# Side-chain swaps in a minibinder designed against PerR

The binder covers a surface formed by an exposed β-strand edge and a neighbouring helix of PerR, a peroxide-responsive transcriptional repressor from Paenibacillus. Every structure and outcome described here comes from computation rather than measurement.

Target sequence: MGSGVQHALEQLKTTGVRITPQRHAILTYLMEAMNHPTADDIYRALEPKFPSMSVATVYNNLKMFMEAGMVRELTYGDNSSRFDANVSDHYHVICQTCGKIEDFSYPPLHDVEHRAAEETGFRITGLRMELYGVCEECNDKKIQQ

Starting 77-residue binder: RPTVYEVFEALSAAAADGPDLDVTARRRDDGEVEVRVDANGTILRLIFGARDVSPRGLRALRAIALLVYRRVFPRLR

In the starting model, the binder's third strand pairs with the target's strand at Thr125 to Tyr132, while its second helix lies against the target helix carrying Asp111 to Thr120. Each mutant is made from, and compared with, the best design so far, called the incumbent. All swaps are in the binder.

## 1. Ile43Leu

Our model suggests that Ile43Leu leaves recognition of the target about the same. Like isoleucine, leucine in this third-strand position packs against target Tyr132 and forms a backbone hydrogen bond with it, so the branching of the side chain seems unimportant. The starting design remains the incumbent.

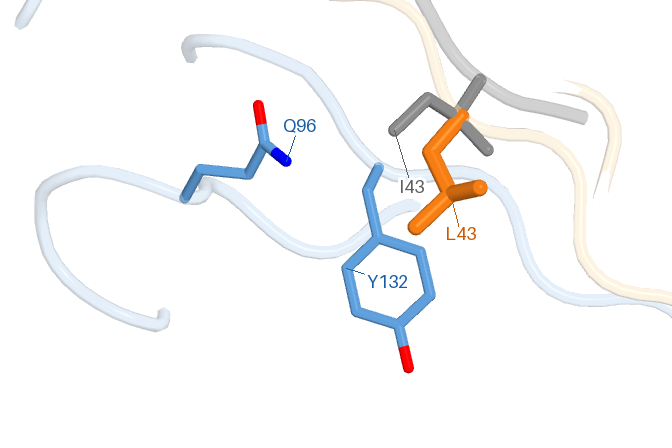
Ile43Leu beside target Gln96 and Tyr132, with the old side chain gray, the new one orange and target residues blue. Here and below, any dashes link polar atoms that lie close in one sampled model; the discussion ignores those that don't recur across predictions.

## 2. Leu11Ile, Ile64Ala and Arg71Phe

Here Leu11Ile, Ile64Ala and Arg71Phe are examined together. Predicted binding is greatly diminished, and no reliable pose emerges. In the incumbent, first-helix Leu11 has no steady target contact, but on the second helix Ile64 packs against target Arg115, Ala116 and Glu119, and Arg71 pairs with target Asp111. Lost bulk and lost charge are both plausible causes. The swaps are dropped.

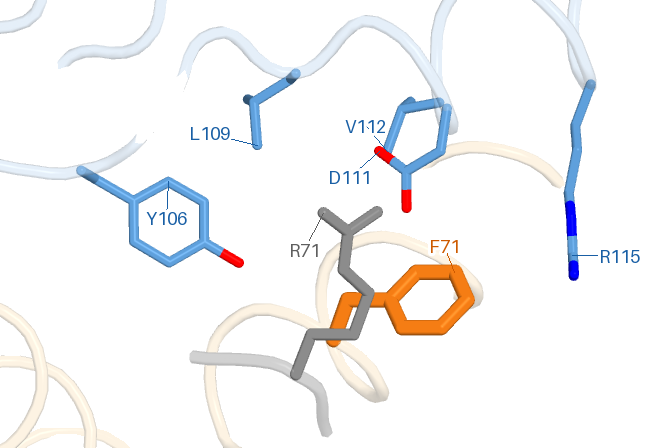
Arg71Phe with target Tyr106, Leu109, Asp111, Val112 and Arg115.

## 3. Glu32Met

In the Glu32Met mutant, predicted recognition is essentially intact. Second-strand Glu32 forms a salt bridge with target Arg128, whereas methionine makes no lasting contact; elsewhere, the backbone of binder Pro2 gains a hydrogen bond to target Arg115. The salt bridge appears dispensable, but with no gain the incumbent stays.

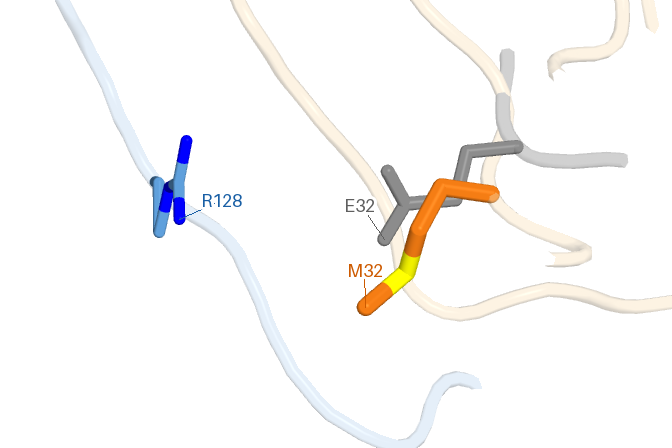
Glu32Met beside target Arg128.

## 4. Phe48Lys, Gly49Asn and Val53Ser

For Phe48Lys, Gly49Asn and Val53Ser, the prediction is much weaker binding, without a dependable pose. In the incumbent's third strand, Phe48 rests on target Ala116 and Leu127, and Gly49 hydrogen-bonds to the backbone of target Thr125 and Gly126. Val53, in the following loop, contacts target Phe122. Polar groups probably suit this nonpolar patch poorly, though no single swap can be blamed. None is kept.

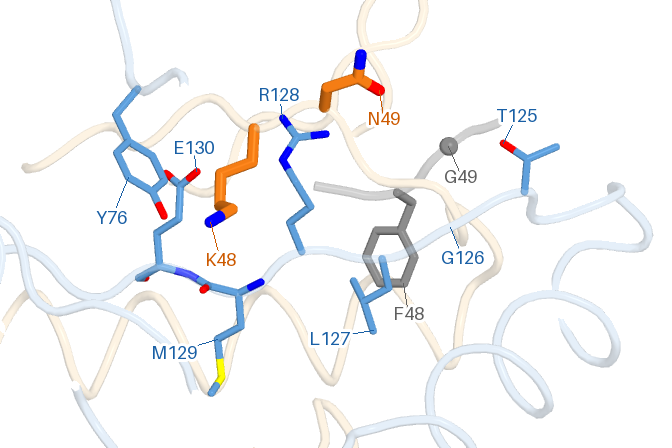
Phe48Lys and Gly49Asn, superimposed on the incumbent's pose, beside target Thr125 to Glu130.

## 5. Arg51Glu

Our model suggests that Arg51Glu enhances recognition. Arg51, at the end of the third strand, only grazes target Phe122. Glutamate instead packs against target Arg123, forming both a salt bridge and a backbone hydrogen bond with it. Binder Phe48 also reaches target Ile124, while binder Ala50 and Leu61 settle on Phe122. Complementary charge probably helps the strand pairing extend. This mutant becomes the incumbent.

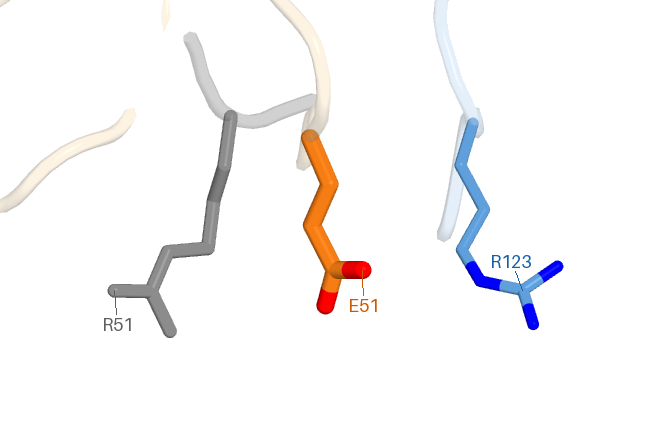
Arg51Glu beside target Arg123, with the earlier binder superimposed on the mutant's pose.

## 6. Gly57Val, Ala60His and Phe73Val

Here Gly57Val, Ala60His and Phe73Val are combined. Modelled binding falls sharply, and the binder cannot be placed with confidence. On the incumbent's second helix, Gly57 lightly touches target Thr120 and Phe122, and Ala60 brushes target Glu119 and Thr120. Larger residues may crowd this approach, while shrinking loop residue Phe73 may sacrifice its packing on target Leu131. The incumbent stands.

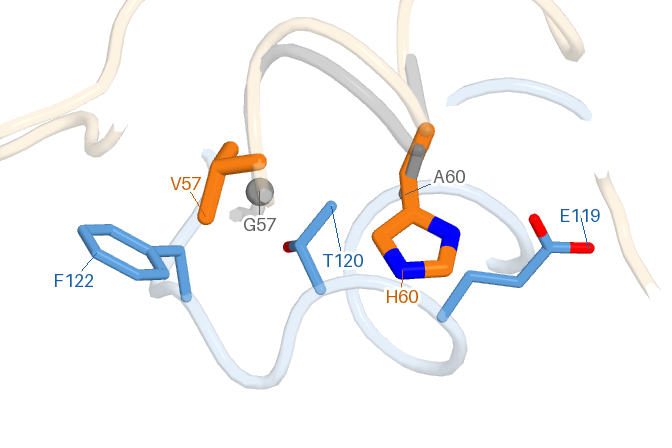
Gly57Val and Ala60His facing target Glu119, Thr120 and Phe122.

## 7. Gly57Ala

In the Gly57Ala mutant, predicted recognition is far poorer. The added methyl group packs on target Thr120 and Phe122, and binder Val4 gains contact with target Glu119. However, binder Glu51 loses its backbone bond to target Arg123, and binder Leu61 leaves target Ala116. Even a methyl seems to wedge the surfaces apart, consistent with the valine-containing mutant. Glycine is retained.

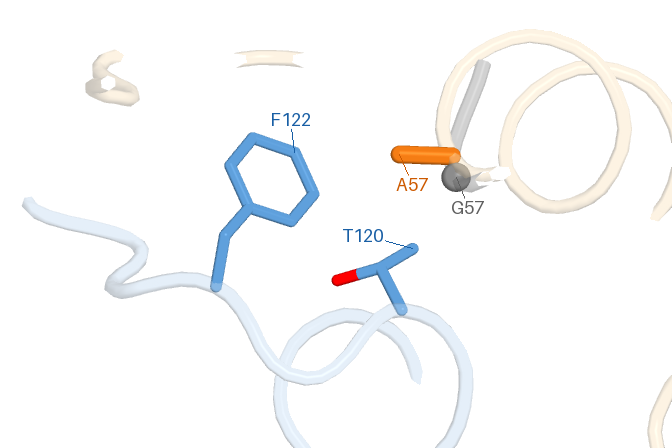
Gly57Ala against target Thr120 and Phe122.

## 8. Arg45Glu, Ile47Gln and Arg71Glu

For Arg45Glu, Ile47Gln and Arg71Glu, computed binding is greatly reduced, and no convincing pose is found. The incumbent's Arg45 and Arg71 form salt bridges with target Glu130 and Asp111, respectively, so both reversals would set acid against acid. Glutamine also replaces third-strand Ile47, which packs along target Arg128. Repulsion is a likely but unisolated cause, and all three swaps are discarded.

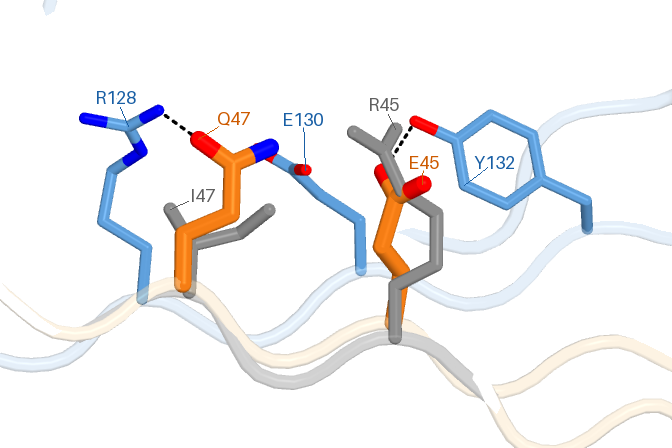
Arg45Glu and Ile47Gln with target Arg128, Glu130 and Tyr132.

## 9. Leu46Ile, Leu58Ile and Val68Phe

Our model suggests that Leu46Ile, Leu58Ile and Val68Phe together strongly hinder recognition. On the second helix, Phe68 adds target Tyr106, Leu109 and Met129 to valine's contact with Val112, but Ile58 nearly loses target Phe122. Third-strand Ile46 keeps target Leu127, yet both it and binder Val72 lose Met129. Extra contacts at one position apparently fail to offset disturbed packing around it. The incumbent is unchanged.

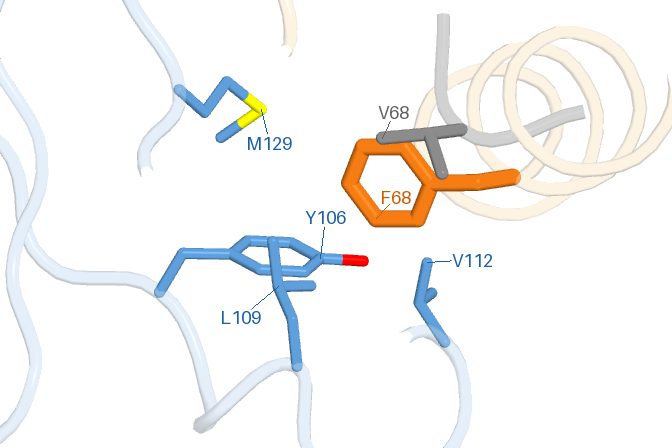
Val68Phe among target Tyr106, Leu109, Val112 and Met129.

## 10. Gly41Ala, Leu44Tyr and Glu51Ser

Here Gly41Ala, Leu44Tyr and Glu51Ser are examined. Predicted binding is diminished. Loop position 41 stays marginal, and third-strand Tyr44 contacts target Met129 and Leu131 as leucine does, although binder Ile43 stops packing on target Tyr132. Ser51 keeps the backbone bond to target Arg123 but loses the salt bridge and packing, which may explain part of the decline. The swaps are not retained.

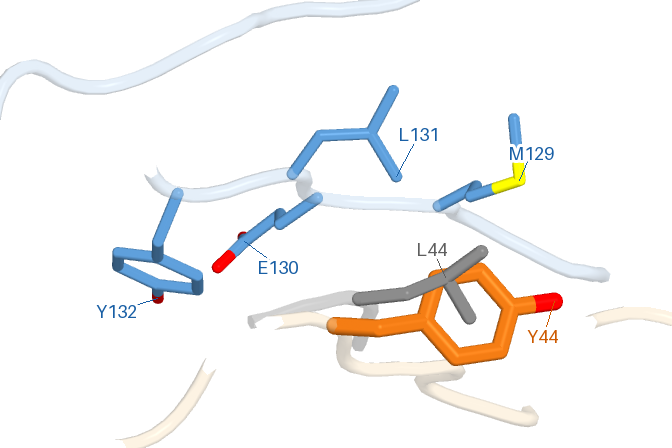
Leu44Tyr beside target Met129 to Tyr132.

## 11. Ile43Thr

In the Ile43Thr mutant, predicted recognition is about as before. Threonine preserves the backbone bond and packing with target Tyr132 and adds a hydrogen bond to target Gln96. Neither this nor new packing by binder Val4, Val72 and Leu76 brings a net gain. The position seems tolerant, and the incumbent stays.

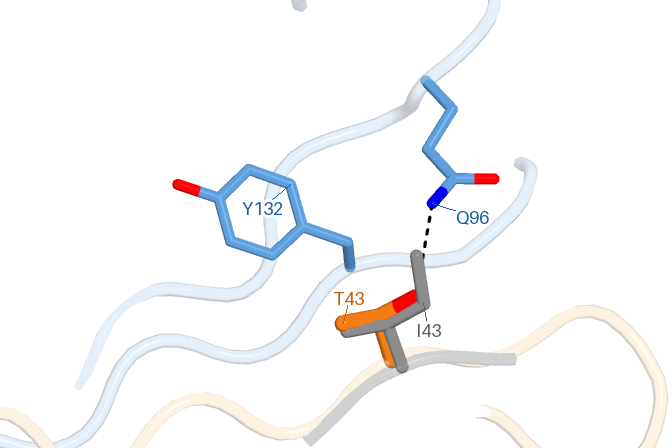
Ile43Thr with target Gln96 and Tyr132.

## 12. Val4Phe, Thr42Ile and Val68Gln

For Val4Phe, Thr42Ile and Val68Gln, the prediction is enhanced binding. First-helix Val4 lies on target Asp103 and Phe104; phenylalanine instead packs against target Val93, Cys95, Lys100, Glu102 and Cys135, and its backbone hydrogen-bonds to Glu102. Binder Val7 gains target Glu136, and binder Phe8 gains target Gly133 and Val134.

Gln68 trades valine's contact with target Val112 for packing on Met129 and a hydrogen bond to Tyr106. Third-strand position 42 still only skims target Tyr132. The ring's broad packing and the amide's hydrogen bond could each help, but are not tested separately. All three swaps enter the new incumbent.

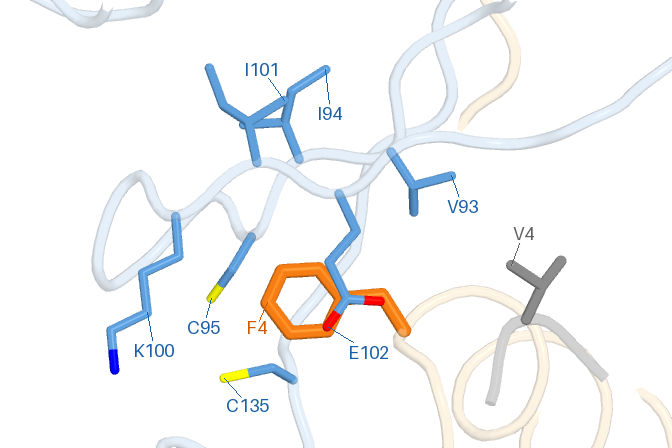
Val4Phe among target Val93, Cys95, Lys100, Glu102 and Cys135, with the earlier binder superimposed on the mutant's pose.

## 13. Asp52Asn, Val53Ala and Ser54Arg

Our model suggests that Asp52Asn, Val53Ala and Ser54Arg hinder recognition. In this loop, positions 52 and 54 meet the target only lightly before and after, and Ala53 still packs on target Phe122. Binder Leu58 loses Phe122, however, which may outweigh new contacts of binder Phe4 with target Ile94 and binder Phe48 with target Val112. The incumbent is kept.

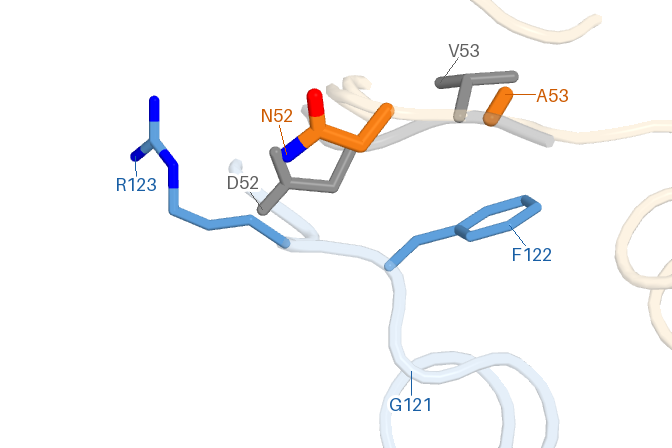
Asp52Asn and Val53Ala near target Gly121, Phe122 and Arg123.

## 14. Leu44Ile

Here Leu44Ile is examined alone. Modelled binding is greatly diminished. Both isomers pack on target Met129 and Leu131, so local contacts do not explain the result. The losses lie in the binder's first helix, where Tyr5, Val7 and Phe8 leave target Phe104, Glu136 and Val93, respectively. The altered side-chain shape may displace that helix. Leucine stays.

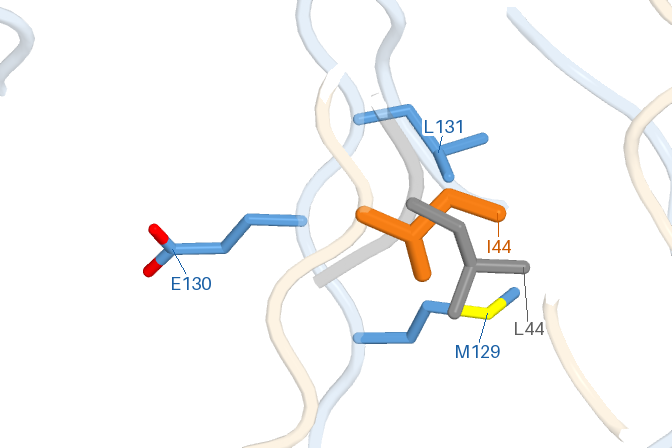
Leu44Ile beside target Met129, Glu130 and Leu131.

## 15. Val53Ala

In the Val53Ala mutant, predicted recognition is far poorer. Alanine still touches target Phe122, but binder Leu58 again loses that ring, and binder Phe8 loses target Val134. Valine's bulk may organize the packing around Phe122. The milder decline in mutant 13 suggests that its other swaps partly compensate, though the contacts do not establish how. Valine is retained.

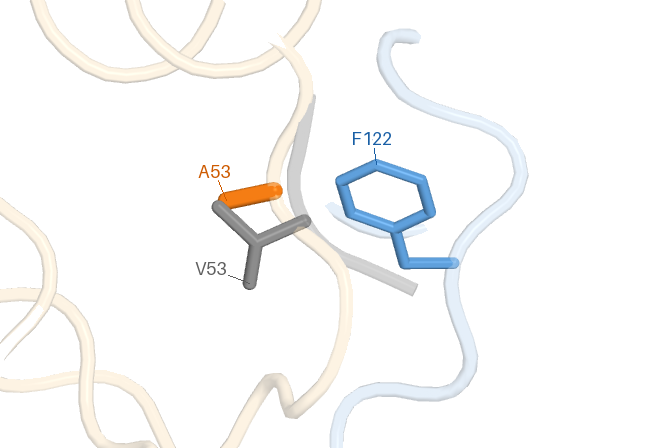
Val53Ala against target Phe122.

## 16. Glu32Arg

For Glu32Arg, the prediction is reduced binding. The salt bridge with target Arg128 gives way to neighbouring positive charges, and binder Phe8 loses target Val134. Since neutral methionine is tolerated here in an earlier design, repulsion is a likelier cause than the missing bridge. The incumbent stands.

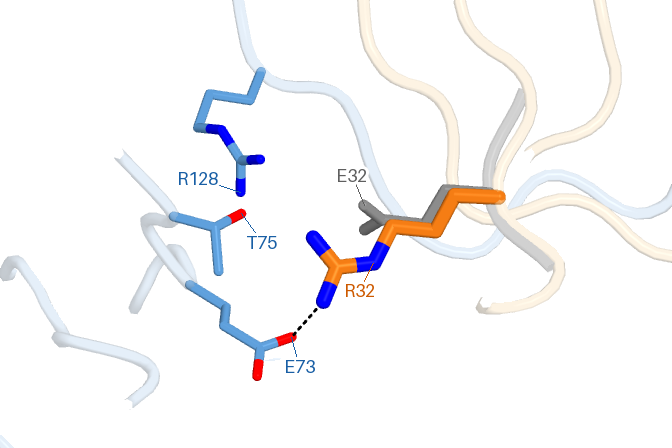
Glu32Arg near target Glu73, Thr75 and Arg128.

## 17. Tyr5Phe, Arg45Lys and Ile64Tyr

Our model suggests that Tyr5Phe, Arg45Lys and Ile64Tyr strongly hinder recognition. First-helix position 5 loses target Phe104, and second-helix position 64 loses target Ala116. Lys45 preserves strand pairing but lacks arginine's salt bridge to target Glu130 and hydrogen bond to target Tyr132, perhaps because it is shorter and offers fewer donors. Binder Val7 and Phe8 also shed contacts. Responsibility cannot be apportioned, and none of the swaps is kept.

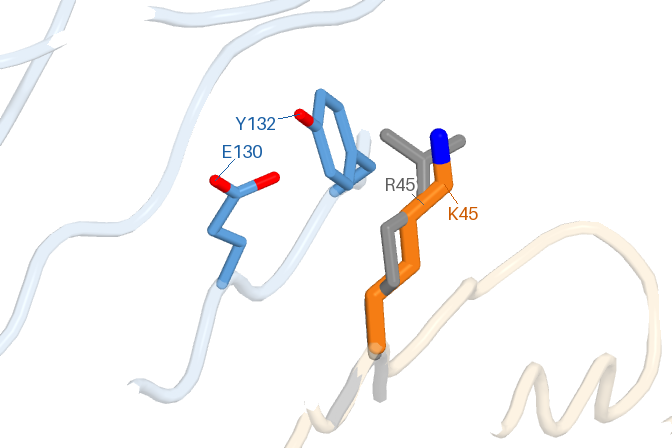
Arg45Lys with target Glu130 and Tyr132.

## The resulting design

The best design is mutant 12, which carries Val4Phe, Thr42Ile, Arg51Glu and Val68Gln. It is predicted to bind far better than the starting design, with a confidently modelled interface.

Final sequence: RPTFYEVFEALSAAAADGPDLDVTARRRDDGEVEVRVDANGIILRLIFGAEDVSPRGLRALRAIALLQYRRVFPRLR

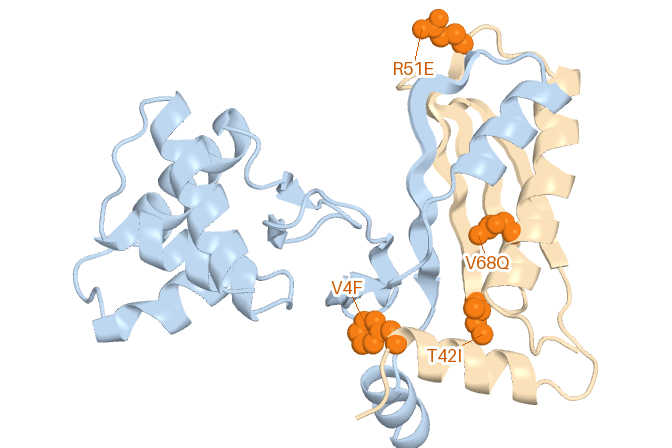
The whole final complex, with the target pale blue, the binder pale orange and side chains that differ from the start as orange spheres.

## What the predictions favor

The predictions favor a binder strand, residues 43 to 51, paired with the target backbone between Arg123 and Tyr132. Nonpolar Leu44, Leu46 and Phe48 cover target Leu131, Met129 and Leu127. Position 51 benefits from an acid facing target Arg123, and the best design keeps binder Arg45 and Arg71 opposite target Glu130 and Asp111.

Around target Phe122, the models prefer binder Val53 for bulk and Gly57 for clearance, with Leu58 and Leu61 completing the packing and Ile64 resting on the target helix. An aromatic residue at binder position 4, near target Val93 and Cys95, and glutamine at 68, beside target Tyr106, are supported only as a set with Ile42.

Binder position 43 tolerates leucine or threonine, and position 32 can be neutral. The predictions argue against positive charge facing target Arg128 or Arg123, a larger residue at binder position 57, alanine at 53 and isoleucine at 44. Added contacts alone do not ensure better predicted binding, particularly when neighbouring packing is disturbed.